Q: What are the starting sequences?

A: The target is a TetR family transcriptional regulator from Actinomycetes: MPRGPRTRTNLLEATLVVAARDGYARATTRAIAEQAGVSEATIYRHFPDKLALFGSAVMHANAQVDEWFAGLPARAGEASVGDNLRECLHRLAGVKAEAIPLELAMLLDPELARSREEHLVAGADLTGPPAQLEAYLAAERSLGRLRGDVDPRTATLALLATLFTAAIGAGPTVDDCVELLVHGMLPPE

The starting design is a 63-residue minibinder: MSYEEIEEELEAAFDELFDLVREIAADQDGDDELDEVLDWIEEAKEAQLEVVRERIREEERRR

Computed backbone of the complex, before any changes:
């Protein structure tokens, strides 16, 4: 019978589903076990506590898009900026809708915050989608495909803000926010 | 939807997000971490809202 890897992956995916469906407060180990079709004892065999499970689920979700984003800066100059950013935001939204509630819970955990300080690795947290998106925008600006006054860091923050509100099901749609932001970044006709 | 309506919806959405963040912090004794997380989200919110506000100013100039 398939064991550790397949069961572990199923638990991570169930965690993301429950958190997105029911919110952080109702994402209990019982609810997650029920979603995954296993016992709570099975969860504790793989993860020492709920936050270890959450952290692994977030890492699992982020890994699904990491390869695509590693290639994003090289796409500068190809297709339209609008099409590239729409694809970027839809890929992130598909993953982050489930992950952001858990990421917030992890950021706000005092014990995990102390662990992060112990494991500070220069540049490690800068290798994900935010850094790649910023690099892409800088490249497009240098090619004249964005307005010269666009600040790639600020534009990245504005694009990522869309993911926070989308993850809680509030505010304008991802499509509406992307259209607004892209329009503001393109050179005048 | 008008840009003014978009601004209002974004403000309301971020108010909901800030309430959620505070609730999680209170639930986990995360008060020491709260300000840093709120500041980070606030920076993102301000970046997005400035884009909307520039669109509103642009429309006003065209009237």
């Amino acid at each position: 019978m398939p064991r550790g890897p397949r069961t572990r992956t199923n638990l991570l995916e169930a965690t993301l589903v429950v958190a997105a469906r029911d919110g952080y407060a109702r994402a209990t180990t019982r609810a997650i076990a029920e979603q995954a079709g296993v016992s709570e004892a099975t969860i504790y065999r793989h993860f020492p506590d709920k936050l270890a499970l959450f952290g692994s689920a977030v890492m699992h979700a982020n890994a699904q898009v990491d390869e695509w984003f590693a290639g994003l800066p090289a796409r500068a100059g190809e297709a339209s900026v609008g099409d590239n950013l729409r694809e970027c935001l839809h890929r992130l939204a598909g993953v982050k809708a489930e992950a952001i509630p858990l990421e917030l819970a992890m950021l706000l955990d005092p014990e995990l915050a102390r662990s992060r300080e112990e494991h500070l690795v220069a540049g490690a947290d800068l290798t994900g989608p935010p850094a790649q998106l910023e690099a892409y925008l800088a490249a497009e600006r240098s090619l004249g495909r964005l307005r010269g006054d666009v600040d790639p860091r600020t534009a990245t923050l504005a694009l990522l803000a869309t993911l926070f509100t989308a993850a809680i099901g509030a505010g304008p749609t991802v499509d509406d926010c992307v259209e607004l932001l892209v329009h503001g970044m393109l050179p005048p006709e | 939807m008008s840009y003014e309506e978009i601004e209002e919806e974004l403000e309301a959405a971020f108010d909901e997000l800030f309430d959620l963040v505070r609730e999680i912090a209170a639930d986990q004794d995360g008060d020491d971490e709260l300000d840093e997380v709120l500041d980070w989200i606030e920076e993102a919110k301000e970046a997005q809202l400035e884009v909307v506000r520039e669109r509103i100013r642009e429309e006003e100039r065209r009237r």

Every structure and binding effect here is inferred by computation, not observed.

Q: How does the binder sit?

A: Its two helices lie across a largely nonpolar surface. In the first, F14 and L17 cover target A161, F164, T165 and I168, while V21, I24 and A25 gather around target L108. The second runs from target L108 past F164 to L180. Each variant changes the binder and is compared with the incumbent, the best design so far.

Q: Loop residue D29 grazes target P110. In the second helix, E33 touches target L108 and A113, and A44 touches A161 and F164. Tighter or looser binding after D29G, E33Q and A44Y?

A: Tighter, by prediction, and this becomes the incumbent. G29 and Q33 keep the old contacts, while Y44 adds target L157 and L160. The ring plausibly fills nonpolar space that alanine leaves empty, though its contribution is not isolated.

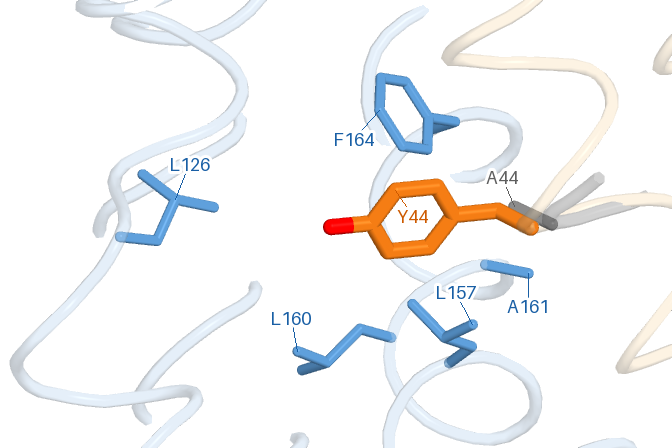
A44Y beside target L157, L160, A161 and F164, with the old side chain gray, the new one orange and target residues blue. Only one of the repeated predictions is pictured each time, with dashes for its possible hydrogen bonds; only those that persist from model to model count as bonds in the text.

Q: F14 rests on target T165, Y44 covers its patch, and Q48 hydrogen-bonds to target T162 and the A158 backbone. Do F14M, Y44D and Q48E strengthen binding?

A: No, predicted binding gets far weaker, and no reliable pose emerges. Burying aspartate among nonpolar residues is probably costly, and glutamate lacks glutamine's hydrogen-bond donor.

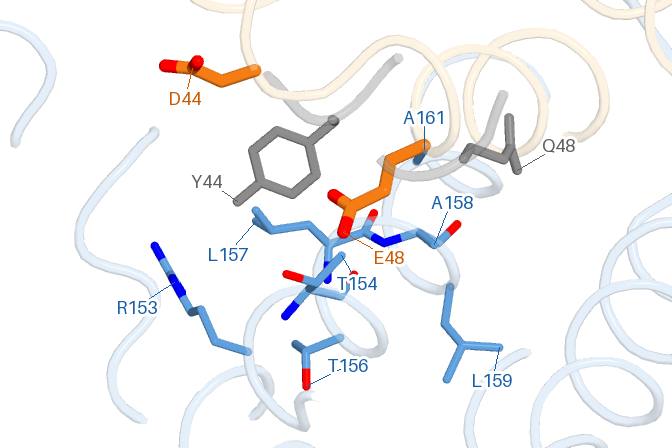
Y44D and Q48E, overlaid on the incumbent's pose, near target L157, A158 and A161.

Q: In the second helix, E36 has no lasting target contact and V37 touches target L107 and L108. What consequence do E36V and V37F have?

A: Predicted binding becomes weaker. V36 stays clear and F37 meets the same leucines, but binder Q28 and Q33 lose contacts with target L108. The larger ring may crowd this corner.

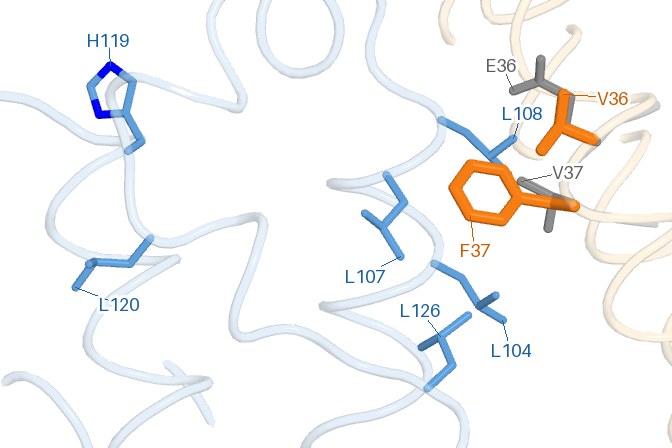
V37F and E36V, with target L104, L107 and L108.

Q: F14 lies against target T165, and G29 brushes P110. Were the binder to carry F14V and G29A, how would it fare?

A: Likely far worse than the incumbent, with no dependable placement. Valine is shorter and less suited to a helix, while alanine may restrict a turn that glycine allows. Either could be responsible.

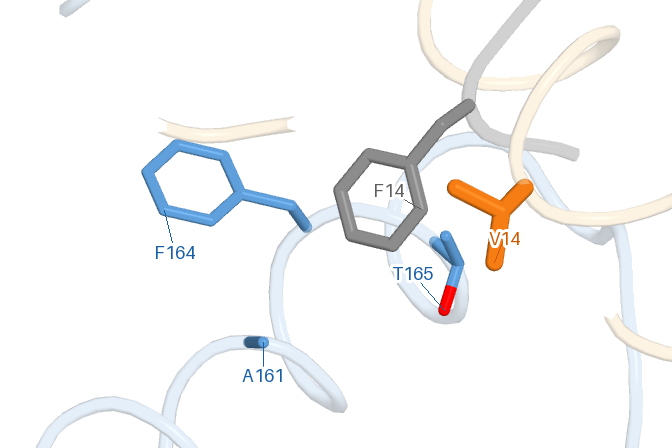
F14V, overlaid on the incumbent's pose, near target A161, F164 and T165.

Q: Y44 spans target L157, L160, A161 and F164, and A47 touches L157 and A158. Tighter or looser after Y44I and A47D?

A: Much looser, as modelled. I44 retains only target F164, and D47 makes no lasting contact. Isoleucine apparently lacks the ring's reach, and aspartate seems ill suited to this nonpolar surface.

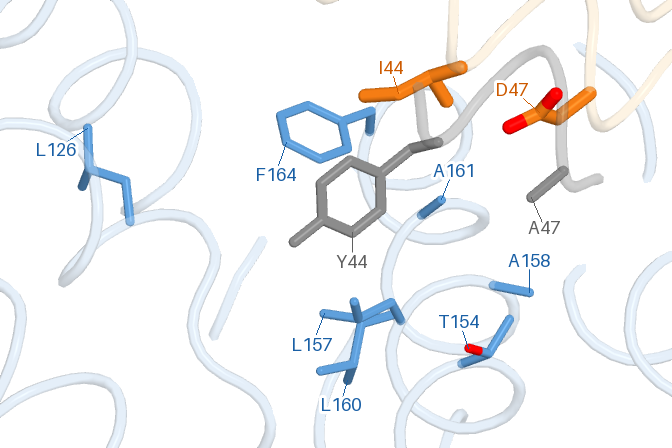
Y44I and A47D, with target L157, A158, L160, A161 and F164.

Q: E42, in the second helix, has no regular target partner, and A47 sits on target L157 and A158. Do E42R and A47P strengthen binding?

A: Yes, they are predicted to, and both carry forward. R42 also lacks a partner, while P47 adds target T154. Proline usually strains a helix, but its compact ring may fit this spot. Arginine could also help indirectly.

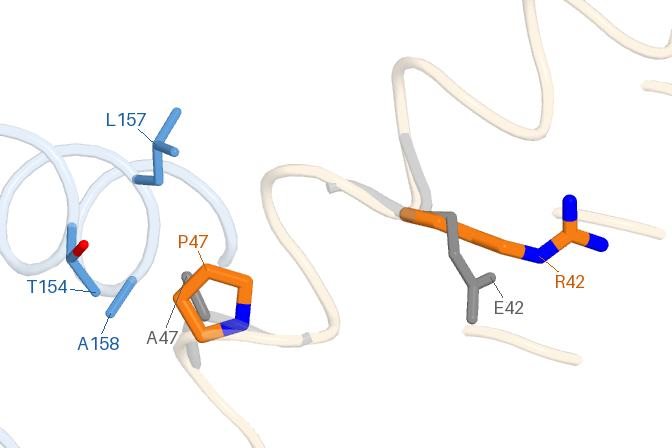
A47P and E42R, with target T154, L157 and A158.

Q: In the first helix, L10 touches target P172 and E16 touches I168. What consequence do L10R and E16P have?

A: Computed binding becomes far weaker, and the binder's position is uncertain. Arginine brings charge to a nonpolar contact, and a mid-helix proline removes a backbone hydrogen bond, so both are suspects.

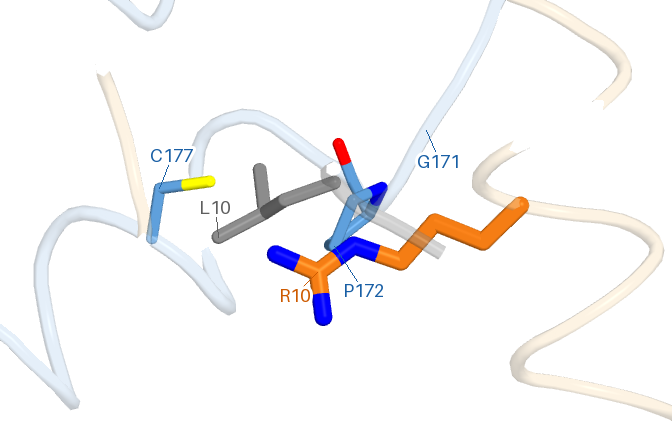
L10R, overlaid on the incumbent's pose, near target G171, P172 and C177.

Q: E9 and L10 both rest on target P172. How would a binder carrying E9Q and L10W fare?

A: Likely on par with the incumbent, which stays. W10 keeps target P172 and adds C177, L180 and L181, while Q9 only skims P172. There seems to be room for a large ring, but the added contacts bring no clear net benefit.

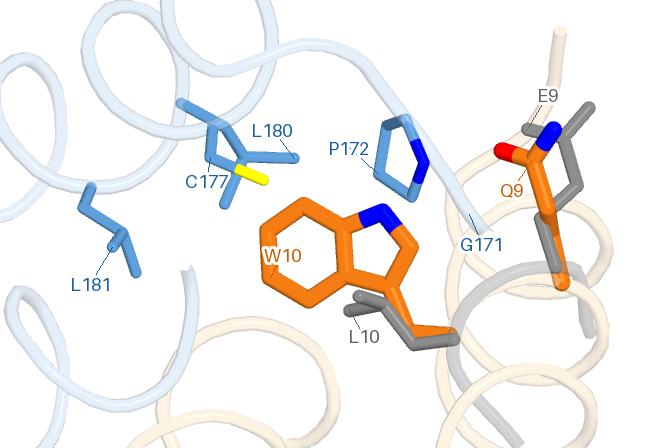
L10W and E9Q, with target P172, C177, L180 and L181.

Q: Q33 touches target L108 and A113, E43 grazes L157, and Y44 covers the patch from L157 to F164. Tighter or looser after Q33Y, E43N and Y44F?

A: Far looser, the prediction says, with no trustworthy pose. Y33 adds bulk, asparagine is a poor helix former, and F44 lacks tyrosine's hydroxyl. Their effects cannot be separated.

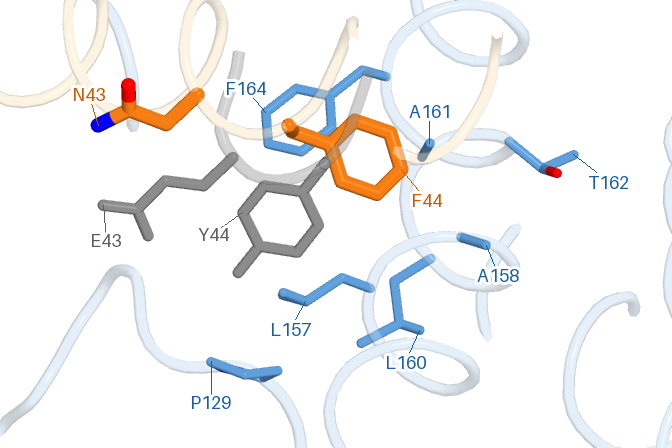
Y44F and E43N, overlaid on the incumbent's pose, near target L157, L160, A161 and F164.

Q: Q28, ending the first helix, hydrogen-bonds to the target backbone at A105 and L108, and Y44 still covers its patch. Do Q28F and Y44Q strengthen binding?

A: No, expected binding gets much weaker, and no convincing complex forms. Phenylalanine cannot make those hydrogen bonds, and glutamine is probably a poor substitute for a ring among the target's leucines.

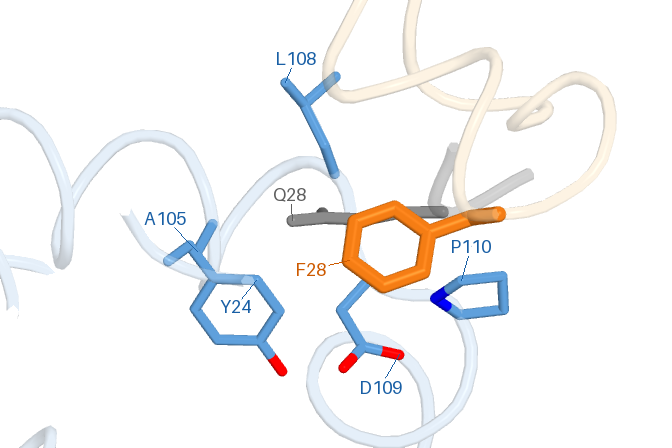
Q28F, with target Y24, A105, L108 and D109.

Q: L20, in the first helix, brushes target I168. W40, in the second, touches L104, L107 and F164. What consequence do L20Y and W40Y have?

A: Predicted binding becomes stronger, making this the incumbent. Y20 sits more fully on target I168, and Y40 keeps L107 and F164 but releases L104. Binder E58 also regains a salt bridge with target R147. Better coverage of I168 may help, as may the smaller ring at 40.

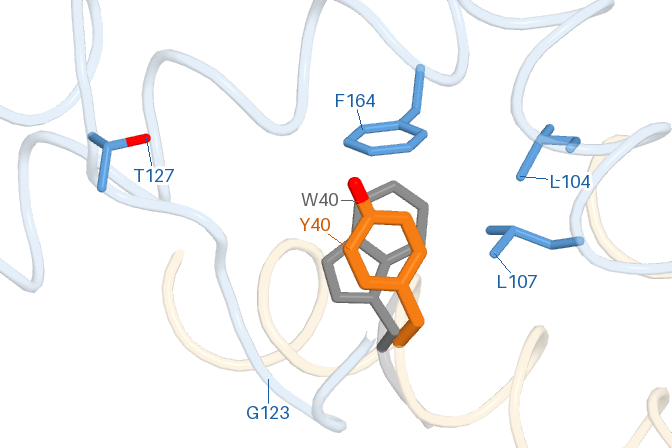
W40Y, with target L104, L107 and F164.

Q: I24, in the first helix, touches target A105 and L108. I41, in the second, touches L104 and F164. How would a binder with I24F and I41Q fare?

A: Likely far worse, with no credible pose. Phenylalanine may be too bulky for its space, and glutamine puts a polar group between nonpolar partners.

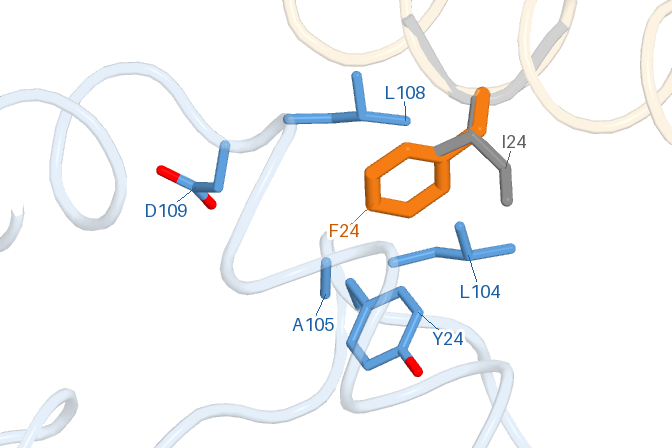
I24F, with target Y24, L104, A105 and L108.

Q: A13 lies against target T165 and A170. In the second helix, G30 grazes L108 and P110, and V51 grazes T154, A158 and L181. Tighter or looser after A13R, G30A and V51P?

A: Much looser by prediction, and the placement is unresolved. Arginine may not fit where alanine does, and another proline close to binder P47 could disrupt that helix.

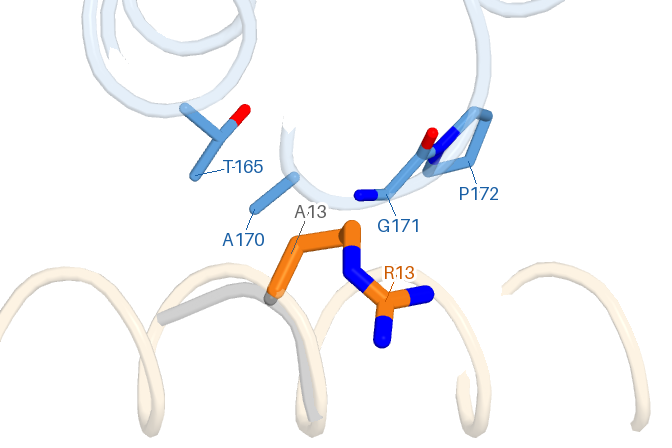
A13R, overlaid on the incumbent's pose, near target T165, A170 and P172.

Q: A25 touches target L108, Y40 touches L107 and F164, and Y44 now reaches A124 as well as its usual patch. Do A25L, Y40W and Y44F strengthen binding?

A: No, modelled binding gets far weaker. L25 stays on target L108, W40 trades L107 for A124 and L126, and F44 loses only A124. Binder Q28 also loses its hydrogen bond to target A105. These modest shifts do not readily explain so large a drop.

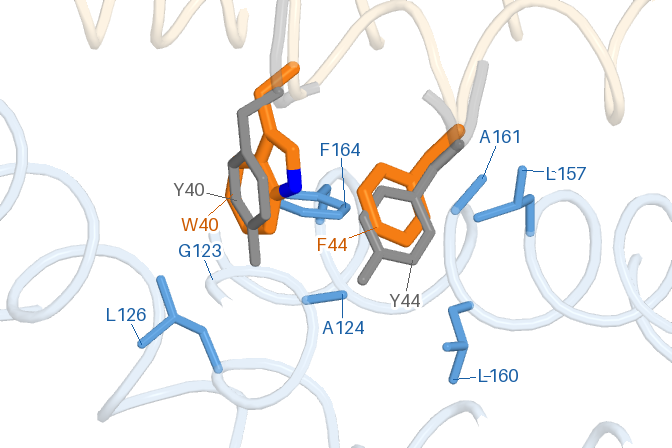
Y44F and Y40W, with target A124, L126, L157 and F164.

Q: In the first helix, E9 touches target P172, and L17 touches F164 and I168. What consequence do E9Y and L17F have?

A: Predicted binding becomes much weaker, and the binder shifts. Y9 moves to target T162, F17 moves to I100, L104 and L126, and the binder's first residues leave L180. The original arrangement may not accommodate one or both rings.

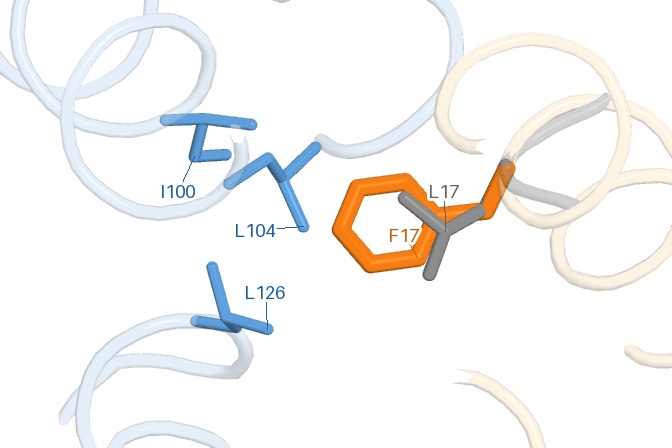
L17F beside target I100, L104 and L126, with the earlier binder overlaid on the variant's pose.

Q: E9 rests on target P172. R55, late in the second helix, touches G184 and lies near the similarly charged R147. How would a binder with E9I and R55L fare?

A: Likely far worse. I9 touches target G171 and P172, L55 loses its hold on the target, and binder Q48 loses its hydrogen bond to A158. Arginine's reach may be worth more than the repulsion costs, although E9I could share the blame.

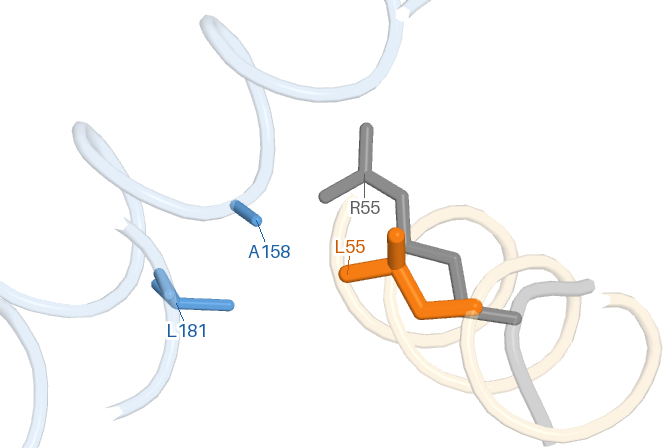
R55L near target A158 and L181, with the earlier binder overlaid on the variant's pose.

Q: L17 and I41 flank target F164, also touching I168 and L104 respectively. Tighter or looser after L17Y and I41A?

A: Far looser, as computed. Y17 adds target L104 while A41 gives it up. Binder V21 loses target L108, and V37 and Y40 lose L107. Moving bulk from one helix to the other probably disturbs the neighboring packing.

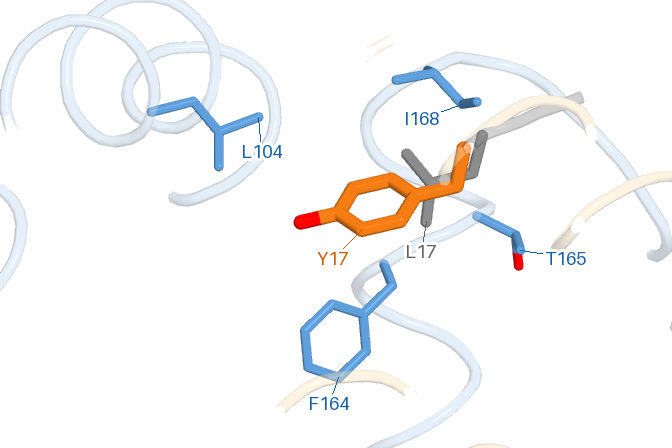
L17Y, with target L104, F164, T165 and I168.

Q: Y3 touches target L180 and hydrogen-bonds to its backbone. Q28 touches target Y24 and hydrogen-bonds to the A105 and L108 backbone. Do Y3A and Q28L strengthen binding?

A: No, predicted binding stays about the same, and the incumbent remains. A3 still touches target L180, and L28 nestles against target Y24, A105, L108 and D109. Nonpolar packing may make up for the lost hydrogen bonds.

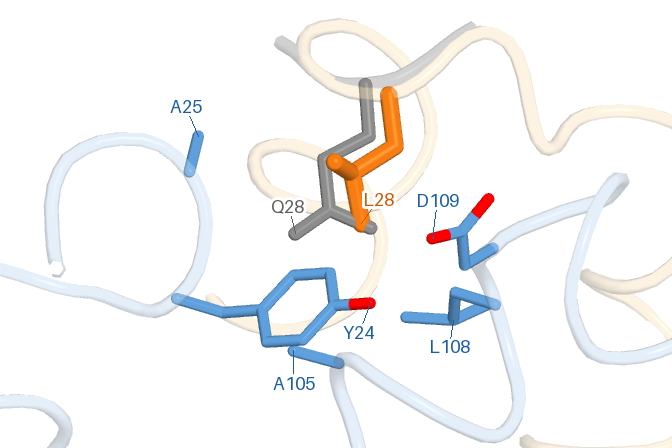
Q28L, with target Y24, A105, L108 and D109.

Q: Which design is best overall?

A: The one carrying L20Y, D29G, E33Q, W40Y, E42R, A44Y and A47P. It is predicted to bind far better than the start, with a confidently modelled interface: MSYEEIEEELEAAFDELFDYVREIAADQGGDDQLDEVLDYIREYKEPQLEVVRERIREEERRR

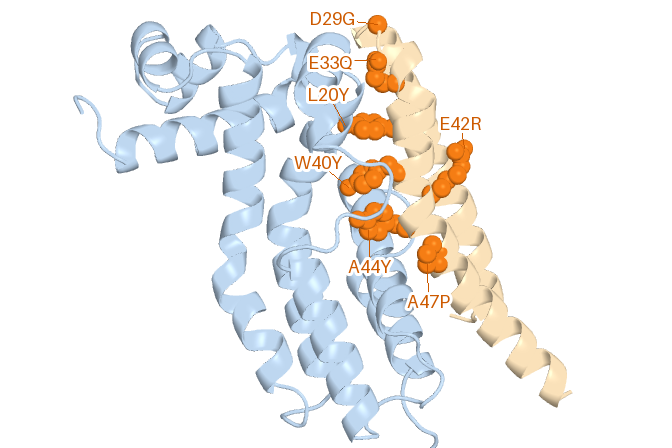
The final complex, with the target pale blue, the binder pale orange and side chains that differ from the start as orange spheres.

Q: What does this target want from a binder?

A: The predictions favor closely fitted nonpolar side chains around target F164: F14, L17 and I41, with tyrosines at 20, 40 and 44. Every variant replacing Y44 fares far worse, even with phenylalanine, though each carries other changes too.

Around target L108, they favor modest sizes, as in binder I24, A25 and V37. Compact residues seem to suit 13 and 47. Q48 supplies hydrogen bonds, and R55 and E58 reach target G184 and R147. There appears to be latitude for a small residue at 3, tryptophan at 10 and leucine at 28.

The predictions argue against charge at 10, 13, 44 and 47, rings at 17, 24 and 37, and proline at 16 or 51. Because the changes come in groups, these preferences remain inferences.